User: The target is a YbaB/EbfC DNA-binding family protein from Nocardiaceae.

Target sequence: MFPPTPPPAGTTAAVSNRSGTVSVRTTEQGLPLDLRIDPRELRYGGQRLADEILTLCRRSAMEAGARRRDELARDGMPAEILDKLGLPTRADVAAAQAIEDEEEPTPTSWMRPL

Starting nanobody: QVQLQESGGGLEQAGDSLRLSCAASGLTGSNAIMGWFRQAPGKEREFVAYIDWSDGDTYYTNSVKGRFTISRDNAKNTVYLQMNSLKPEDTAVYYCARIYKFKGGSTDENYDYWGQGTQVTVSS

Backbone model:
Amino acid sequence: MFPPTPPPAGTTAAVSNRSGTVSVRTTEQGLPLDLRIDPRELRYGGQRLADEILTLCRRSAMEAGARRRDELARDGMPAEILDKLGLPTRADVAAAQAIEDEEEPTPTSWMRPL
Amino acid sequence: QVQLQESGGGLEQAGDSLRLSCAASGLTGSNAIMGWFRQAPGKEREFVAYIDWSDGDTYYTNSVKGRFTISRDNAKNTVYLQMNSLKPEDTAVYYCARIYKFKGGSTDENYDYWGQGTQVTVSS
Repeated sequence: MFPPTPPPAGTTAAVSNRSGTVSVRTTEQGLPLDLRIDPRELRYGGQRLADEILTLCRRSAMEAGARRRDELARDGMPAEILDKLGLPTRADVAAAQAIEDEEEPTPTSWMRPL
Repeated sequence: QVQLQESGGGLEQAGDSLRLSCAASGLTGSNAIMGWFRQAPGKEREFVAYIDWSDGDTYYTNSVKGRFTISRDNAKNTVYLQMNSLKPEDTAVYYCARIYKFKGGSTDENYDYWGQGTQVTVSS
């Protein structure tokens, strides 16, 4: 007879950039678990790619947090408590995605040679 | 690592009182809520009450409001659920939980922990 073990840390989520050439998977705390980069991205300089990966990690963490919110809501946790926990809604994820898309950096700073 | 141990369950008559305890061991911290959930046979688990470890704020599901009181003892790292005016509908396995807040740091306290459960049976 095994006592139940606690579940492992948080849910995970995977997200990709618009072109699908970079994909990351993180925990809800943003710990990277997997990273996939299309070799074509290597042509655009390391700093641009690094910034994009960091952006995707933030998005992945937020998506994982929204999944956690959904799971706790299914356990009966009221929305006001979920808000107090700081868990994002699906609308929050969509809004953050829209803001990040508008703030996508202009390529001039990314065009430096390596 | 946080471990949670519930105690105090048992068989009671309708109208009686019972106090559940949940002793937490492991890392301390205020980036969490502590709460009670319950699951009756054949039903989904439901929220009962919480206490926010940082500010002591409490919340109760409507069916227990006015009858149940959640409290804490910070020195003992223990949460209590005082259950008054028990009803047969309160019959369930009661689980203690420590649920981290999303905006917590990257510490071991960023995991959710659940106790093993304690049976409460209220006969009419």

Advisor: Every structure and outcome here is predicted, and none comes from measurement.

User: The first step is F102Y/Y111L, in the binder's CDR3. Phe102 lies against target Glu28, Gly65 and the Gly86–Pro88 loop; Tyr111 touches target Pro8 and Ala9. Is the variant predicted to bind more tightly or more loosely than the start?

Advisor: Neither; predicted affinity is similar, so the start stays. Tyr102 keeps those contacts and a backbone hydrogen bond to target Leu85, suggesting room for the hydroxyl. Leu111 loses target Pro8, which binder Tyr113 picks up.

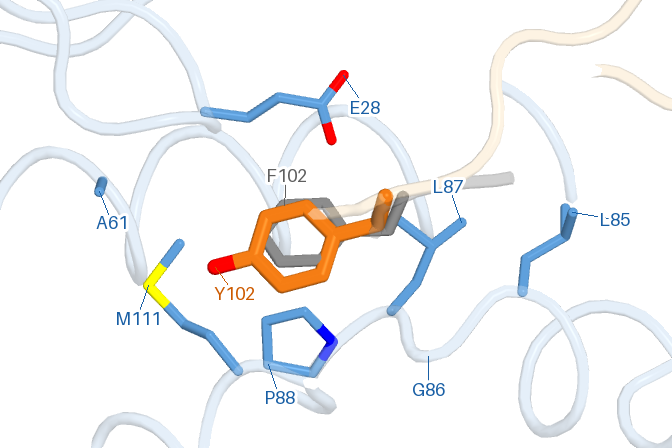
F102Y near target Glu28 and Leu85–Pro88, with the old side chain gray, the new one orange and target residues blue. Each close-up shows one of several predicted models, with close polar atoms joined by dashes; the text counts only contacts that most of the models share.

User: In D55Q/D112Y, CDR2's Asp55 only grazes target Lys84, while CDR3's Asp112 forms a salt bridge with target Arg68. True or false: predicted binding weakens.

Advisor: False; it is roughly equal, and neither substitution is kept. Gln55 makes no steady contact, and Tyr112 rests against target Arg68 and Leu72. The pose shifts: binder Tyr100 loses target Glu28, perhaps offset by a salt bridge from binder Arg45 to target Asp75.

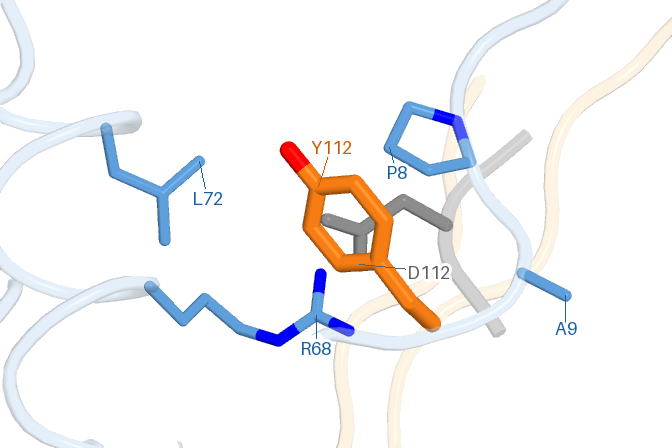
D112Y with target Arg68 and Leu72.

User: What's the predicted binding outcome of I33V/Y100F? CDR1's Ile33 touches target Met77 and Leu85; CDR3's Tyr100 contacts and hydrogen-bonds to target Glu28 and Arg68.

Advisor: No meaningful shift, so the start stays. The pose moves, Val33 retains only Leu85, and Phe100 only its backbone bond to Arg68. A new hydrogen bond from binder Tyr59 to target Lys84 may compensate.

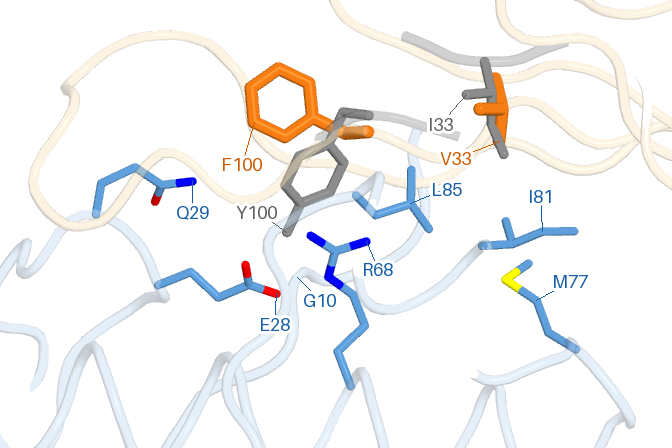
I33V/Y100F with target Glu28, Arg68, Met77 and Leu85.

User: Y59H/F102L replaces CDR2's Tyr59, against target Pro78, Glu80 and Ile81, and Phe102, against the target's Gly86–Pro88 loop. Up, down or flat for predicted binding?

Advisor: Flat, and the pair is set aside. His59 loses Glu80, while Leu102 keeps only target Glu28, Gly86 and the Leu85 backbone bond. The lost contacts seem dispensable in this design.

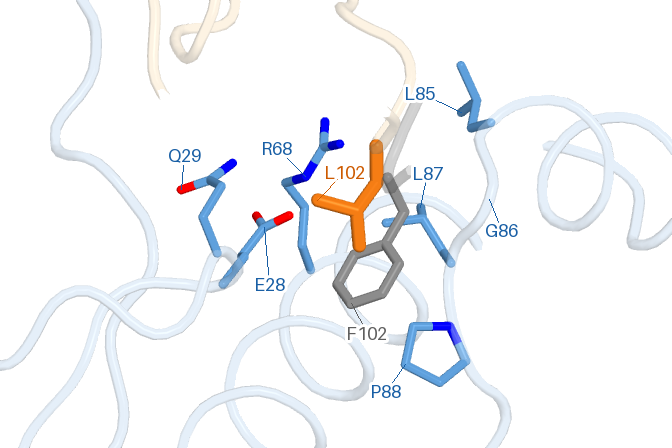
F102L with target Glu28 and Leu85–Pro88.

User: In N110F/D112V, CDR3's Asn110 brushes target Gln29, and Asp112 pairs with target Arg68. Is modelled binding tighter or looser?

Advisor: Neither, so nothing carries forward. Phe110 leans on Gln29 and Val112 on Arg68. As with the earlier Asp112 replacement, the pose shifts, and binder Arg45 pairing with target Asp75 may balance contacts lost by binder Tyr100.

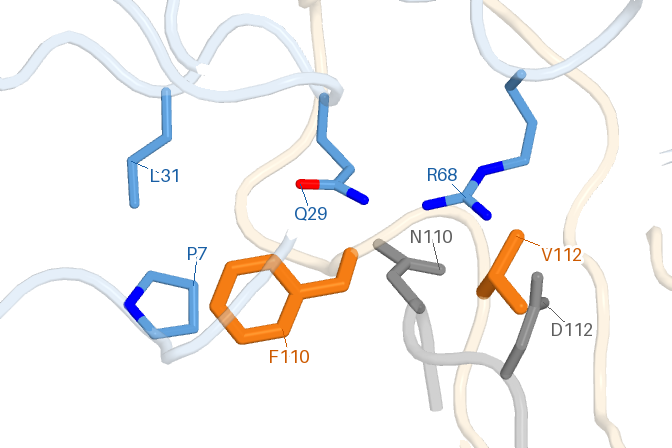
N110F/D112V with target Gln29 and Arg68.

User: D55W/K101W replaces Asp55, at the fringe of target Lys84, and CDR3's Lys101, against target Leu85. True or false: predicted binding weakens.

Advisor: True, and the variant is dropped. No reliable pose emerges, so contacts cannot explain the loss. Two bulky tryptophans may be hard to accommodate, but neither can be singled out.

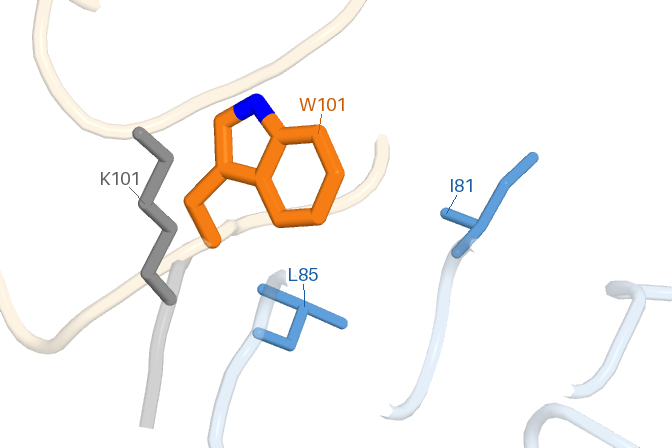
K101W with target Ile81 and Leu85.

User: What's the predicted outcome of D55Q/F102Q? Asp55 skims target Lys84, and Phe102 nestles against the target's Gly86–Pro88 loop.

Advisor: No meaningful shift; the start remains. Gln55 has no stable partner, and Gln102 trades the phenylalanine's contacts for a backbone hydrogen bond to target Gln29. The contacts don't explain why this costs so little.

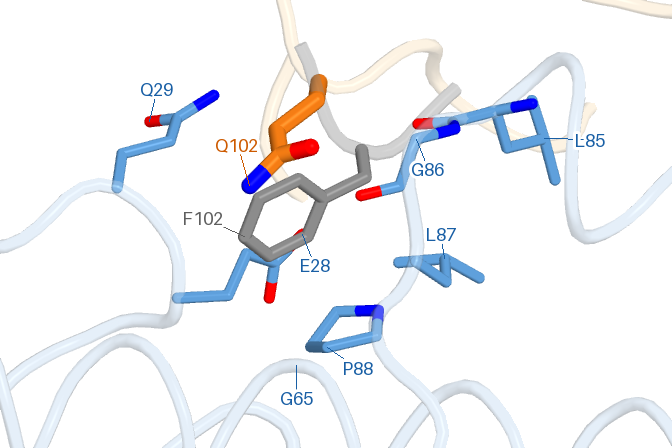
F102Q with target Gln29 and Leu85–Pro88.

User: In CDR1's A32V/I33L, Ala32 has no steady contact, and Ile33 meets target Met77 and Leu85. Is predicted binding up, down or flat?

Advisor: Flat, so neither is adopted. Val32 finds no partner, and Leu33 touches only Leu85. As valine suggested, reaching Met77 from position 33 appears optional.

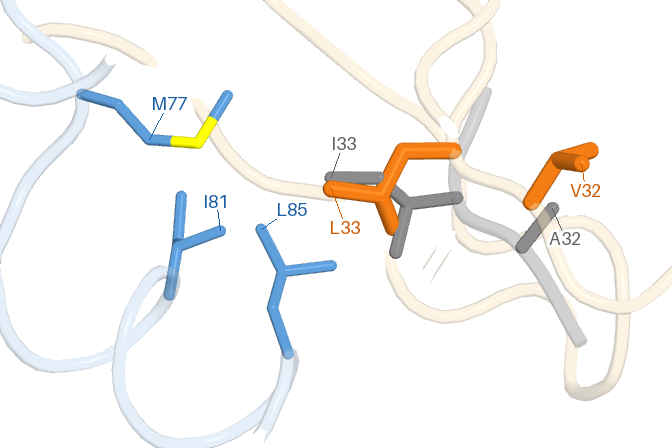
A32V/I33L with target Met77, Ile81 and Leu85.

User: In CDR3's I99L/N110Q, Ile99 touches target Leu72, and Asn110 grazes target Gln29. Tighter or looser in the predictions?

Advisor: Neither; the start holds. In a shifted pose, Leu99 reaches target Leu72, Met77 and Leu85, and the backbones of binder Gln110 and Ser106 bond to Gln29. Binder Tyr111 loses target Pro8 and Ala9, possibly cancelling the gains.

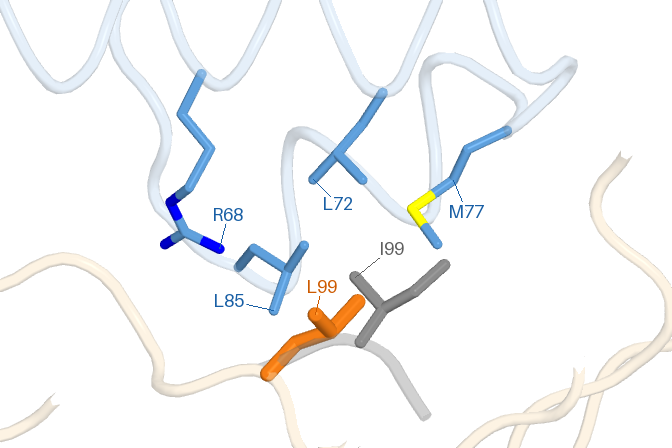
I99L with target Leu72, Met77 and Leu85.

User: In CDR2's Y50L/D57Q, Tyr50 contacts target Ile81, and Asp57 forms a salt bridge with target Lys84. True or false: predicted binding weakens.

Advisor: False; it is roughly equal, and the pair is left behind. Leu50 touches target Met77 as well as Ile81, while binder Gln57 and Tyr59 hydrogen-bond to Lys84, plausibly making up for the salt bridge.

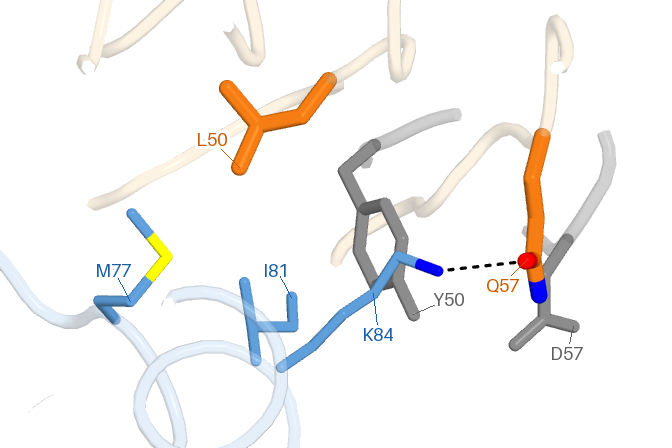
Y50L/D57Q with target Met77, Ile81 and Lys84.

User: What's the predicted outcome of I33L/G105L? Ile33 sits against target Met77 and Leu85; CDR3's Gly105 has no lasting contact.

Advisor: An improvement, making this the best design so far. Leu33 keeps Leu85, and Leu105 reaches target Gly30 and Arg58. The pose shifts, with binder Phe102 gaining target Ala61 and binder Ser106 bonding to the target's Gln29 backbone. Since I33L brought no gain alongside A32V, a hydrophobic side chain filling space at 105 is the likelier cause, though it is not tested alone.

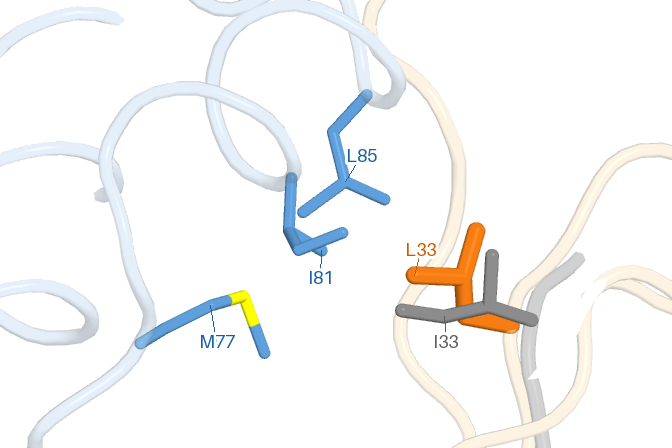
I33L with target Met77, Ile81 and Leu85.

User: On that design, Y50I/T107S changes Tyr50 and CDR3's Thr107, neither currently in steady contact with the target. Up, down or flat for predicted binding?

Advisor: Up, and both carry forward. Ile50 meets target Ile81, binder Tyr111 gains target Pro7, and Ser107 stays unengaged. A compact hydrophobic residue may suit Ile81, though serine could also help by altering the loop.

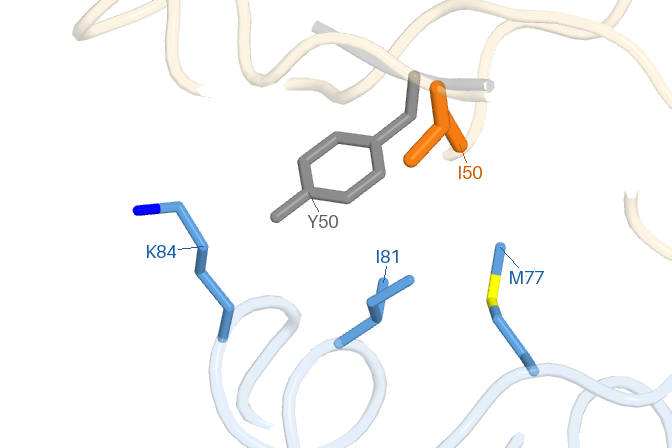
Y50I with target Met77, Ile81 and Lys84.

User: F102Y/D108G changes Phe102, now also touching target Ala61, and CDR3's Asp108, which has no steady partner. Is predicted binding tighter or looser than for the best design so far?

Advisor: Looser, so both are discarded. Tyr102 hydrogen-bonds to the Ala61 backbone instead of resting against that residue, and binder Tyr111 loses target Pro7. Tyrosine was tolerated earlier, so glycine's flexibility or the changed pose may be responsible.

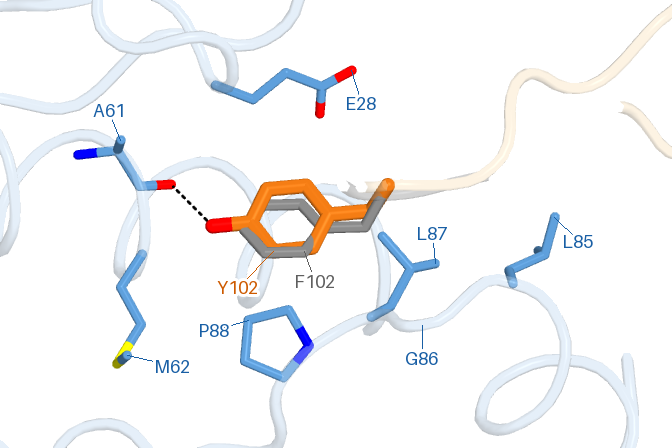
F102Y with target Ala61, Met62 and Leu85–Pro88.

User: In L105Y/N110L, Leu105 touches target Gly30 and Arg58, and Asn110's backbone now bonds to target Gln29. True or false: predicted binding weakens.

Advisor: True; the best design so far stands. Tyr105 adds target Cys57, but Leu110 touches Gln29 without the bond. Binder Phe102 and Tyr111 lose target Ala61 and Pro7 respectively, suggesting that CDR3 sits less snugly.

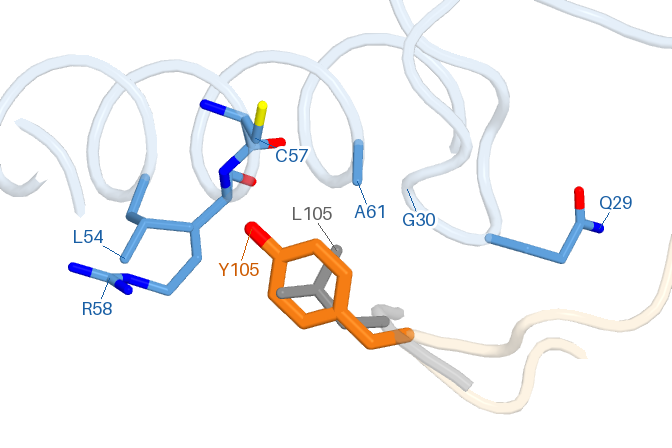
L105Y with target Gly30, Cys57 and Arg58.

User: What's the predicted outcome of D57E/F102L? Asp57 pairs with target Lys84, and Phe102 spans target Glu28, Ala61, Gly65 and Leu85–Pro88.

Advisor: A reduction, so neither is kept. Glu57 preserves the salt bridge, but Leu102 touches only target Glu28 and Gln29, losing the Leu85 backbone bond. Binder Lys101 also approaches the like-charged Lys84. Leucine was tolerated earlier, so the ring may matter more in this pose, although Glu57 could contribute.

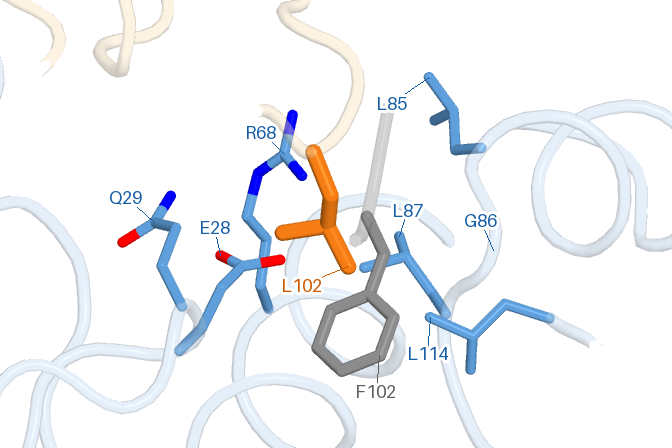
F102L with target Glu28, Gln29 and Leu85.

User: In I99L/N110E, Ile99 now touches target Leu85, and Asn110's backbone bonds to target Gln29. Up, down or flat for predicted binding?

Advisor: Up, and both are kept. Leu99 contacts target Leu72, Met77 and Leu85, while Glu110 retains the backbone bond. Leucine may fill this hydrophobic patch better, but the same contacts brought no gain with N110Q, so glutamate or the intervening substitutions probably matter too.

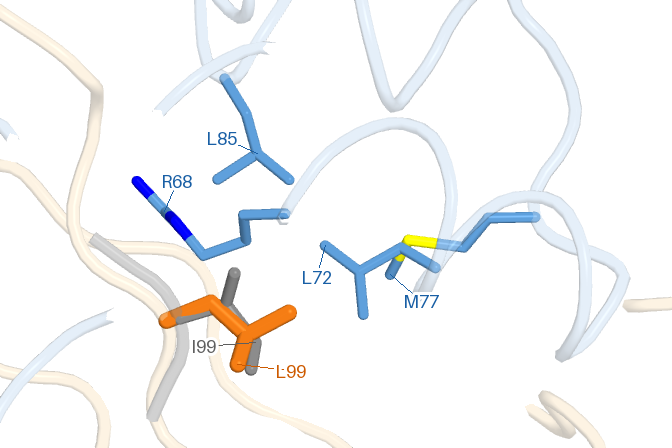
I99L with target Arg68, Leu72, Met77 and Leu85.

User: Which design is best overall?

Advisor: The one carrying I33L/Y50I/I99L/G105L/T107S/N110E. It is predicted to bind far better than the start, with moderate confidence in its modelled interface.

Final sequence: QVQLQESGGGLEQAGDSLRLSCAASGLTGSNALMGWFRQAPGKEREFVAIIDWSDGDTYYTNSVKGRFTISRDNAKNTVYLQMNSLKPEDTAVYYCARLYKFKGLSSDEEYDYWGQGTQVTVSS

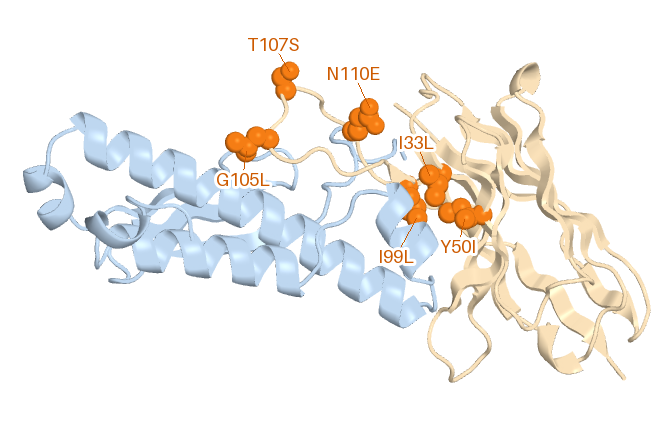
The final complex, target pale blue and binder pale orange, with side chains that differ from the start as orange spheres.

User: What does this target want from a binder?

Advisor: The predictions favor hydrophobic cover for target Leu72, Met77, Ile81 and Leu85, supplied by binder Leu33, Ile50 and Leu99 with framework Phe37 and Phe47. In CDR3, they favor phenylalanine at 102, between target Ala61 and the Gly86–Pro88 loop, and leucine at 105, against target Gly30, Cys57 and Arg58.

Polar contacts complete the modelled interface. Binder Asp52, Asp55 and Asp57 pair with target Lys84, binder Asp112 with target Arg68, and binder Arg45 with target Asp75. Binder Tyr100 hydrogen-bonds to target Glu28 and Gln29, and the binder's backbone at 106 and 110 also holds Gln29.

The predictions disfavor tryptophans at 55 and 101 together and, once Leu105 is in place, combinations that disturb CDR3's fit around target Ala61 and Gln29. Because substitutions came in pairs, preferences at single positions remain inferences.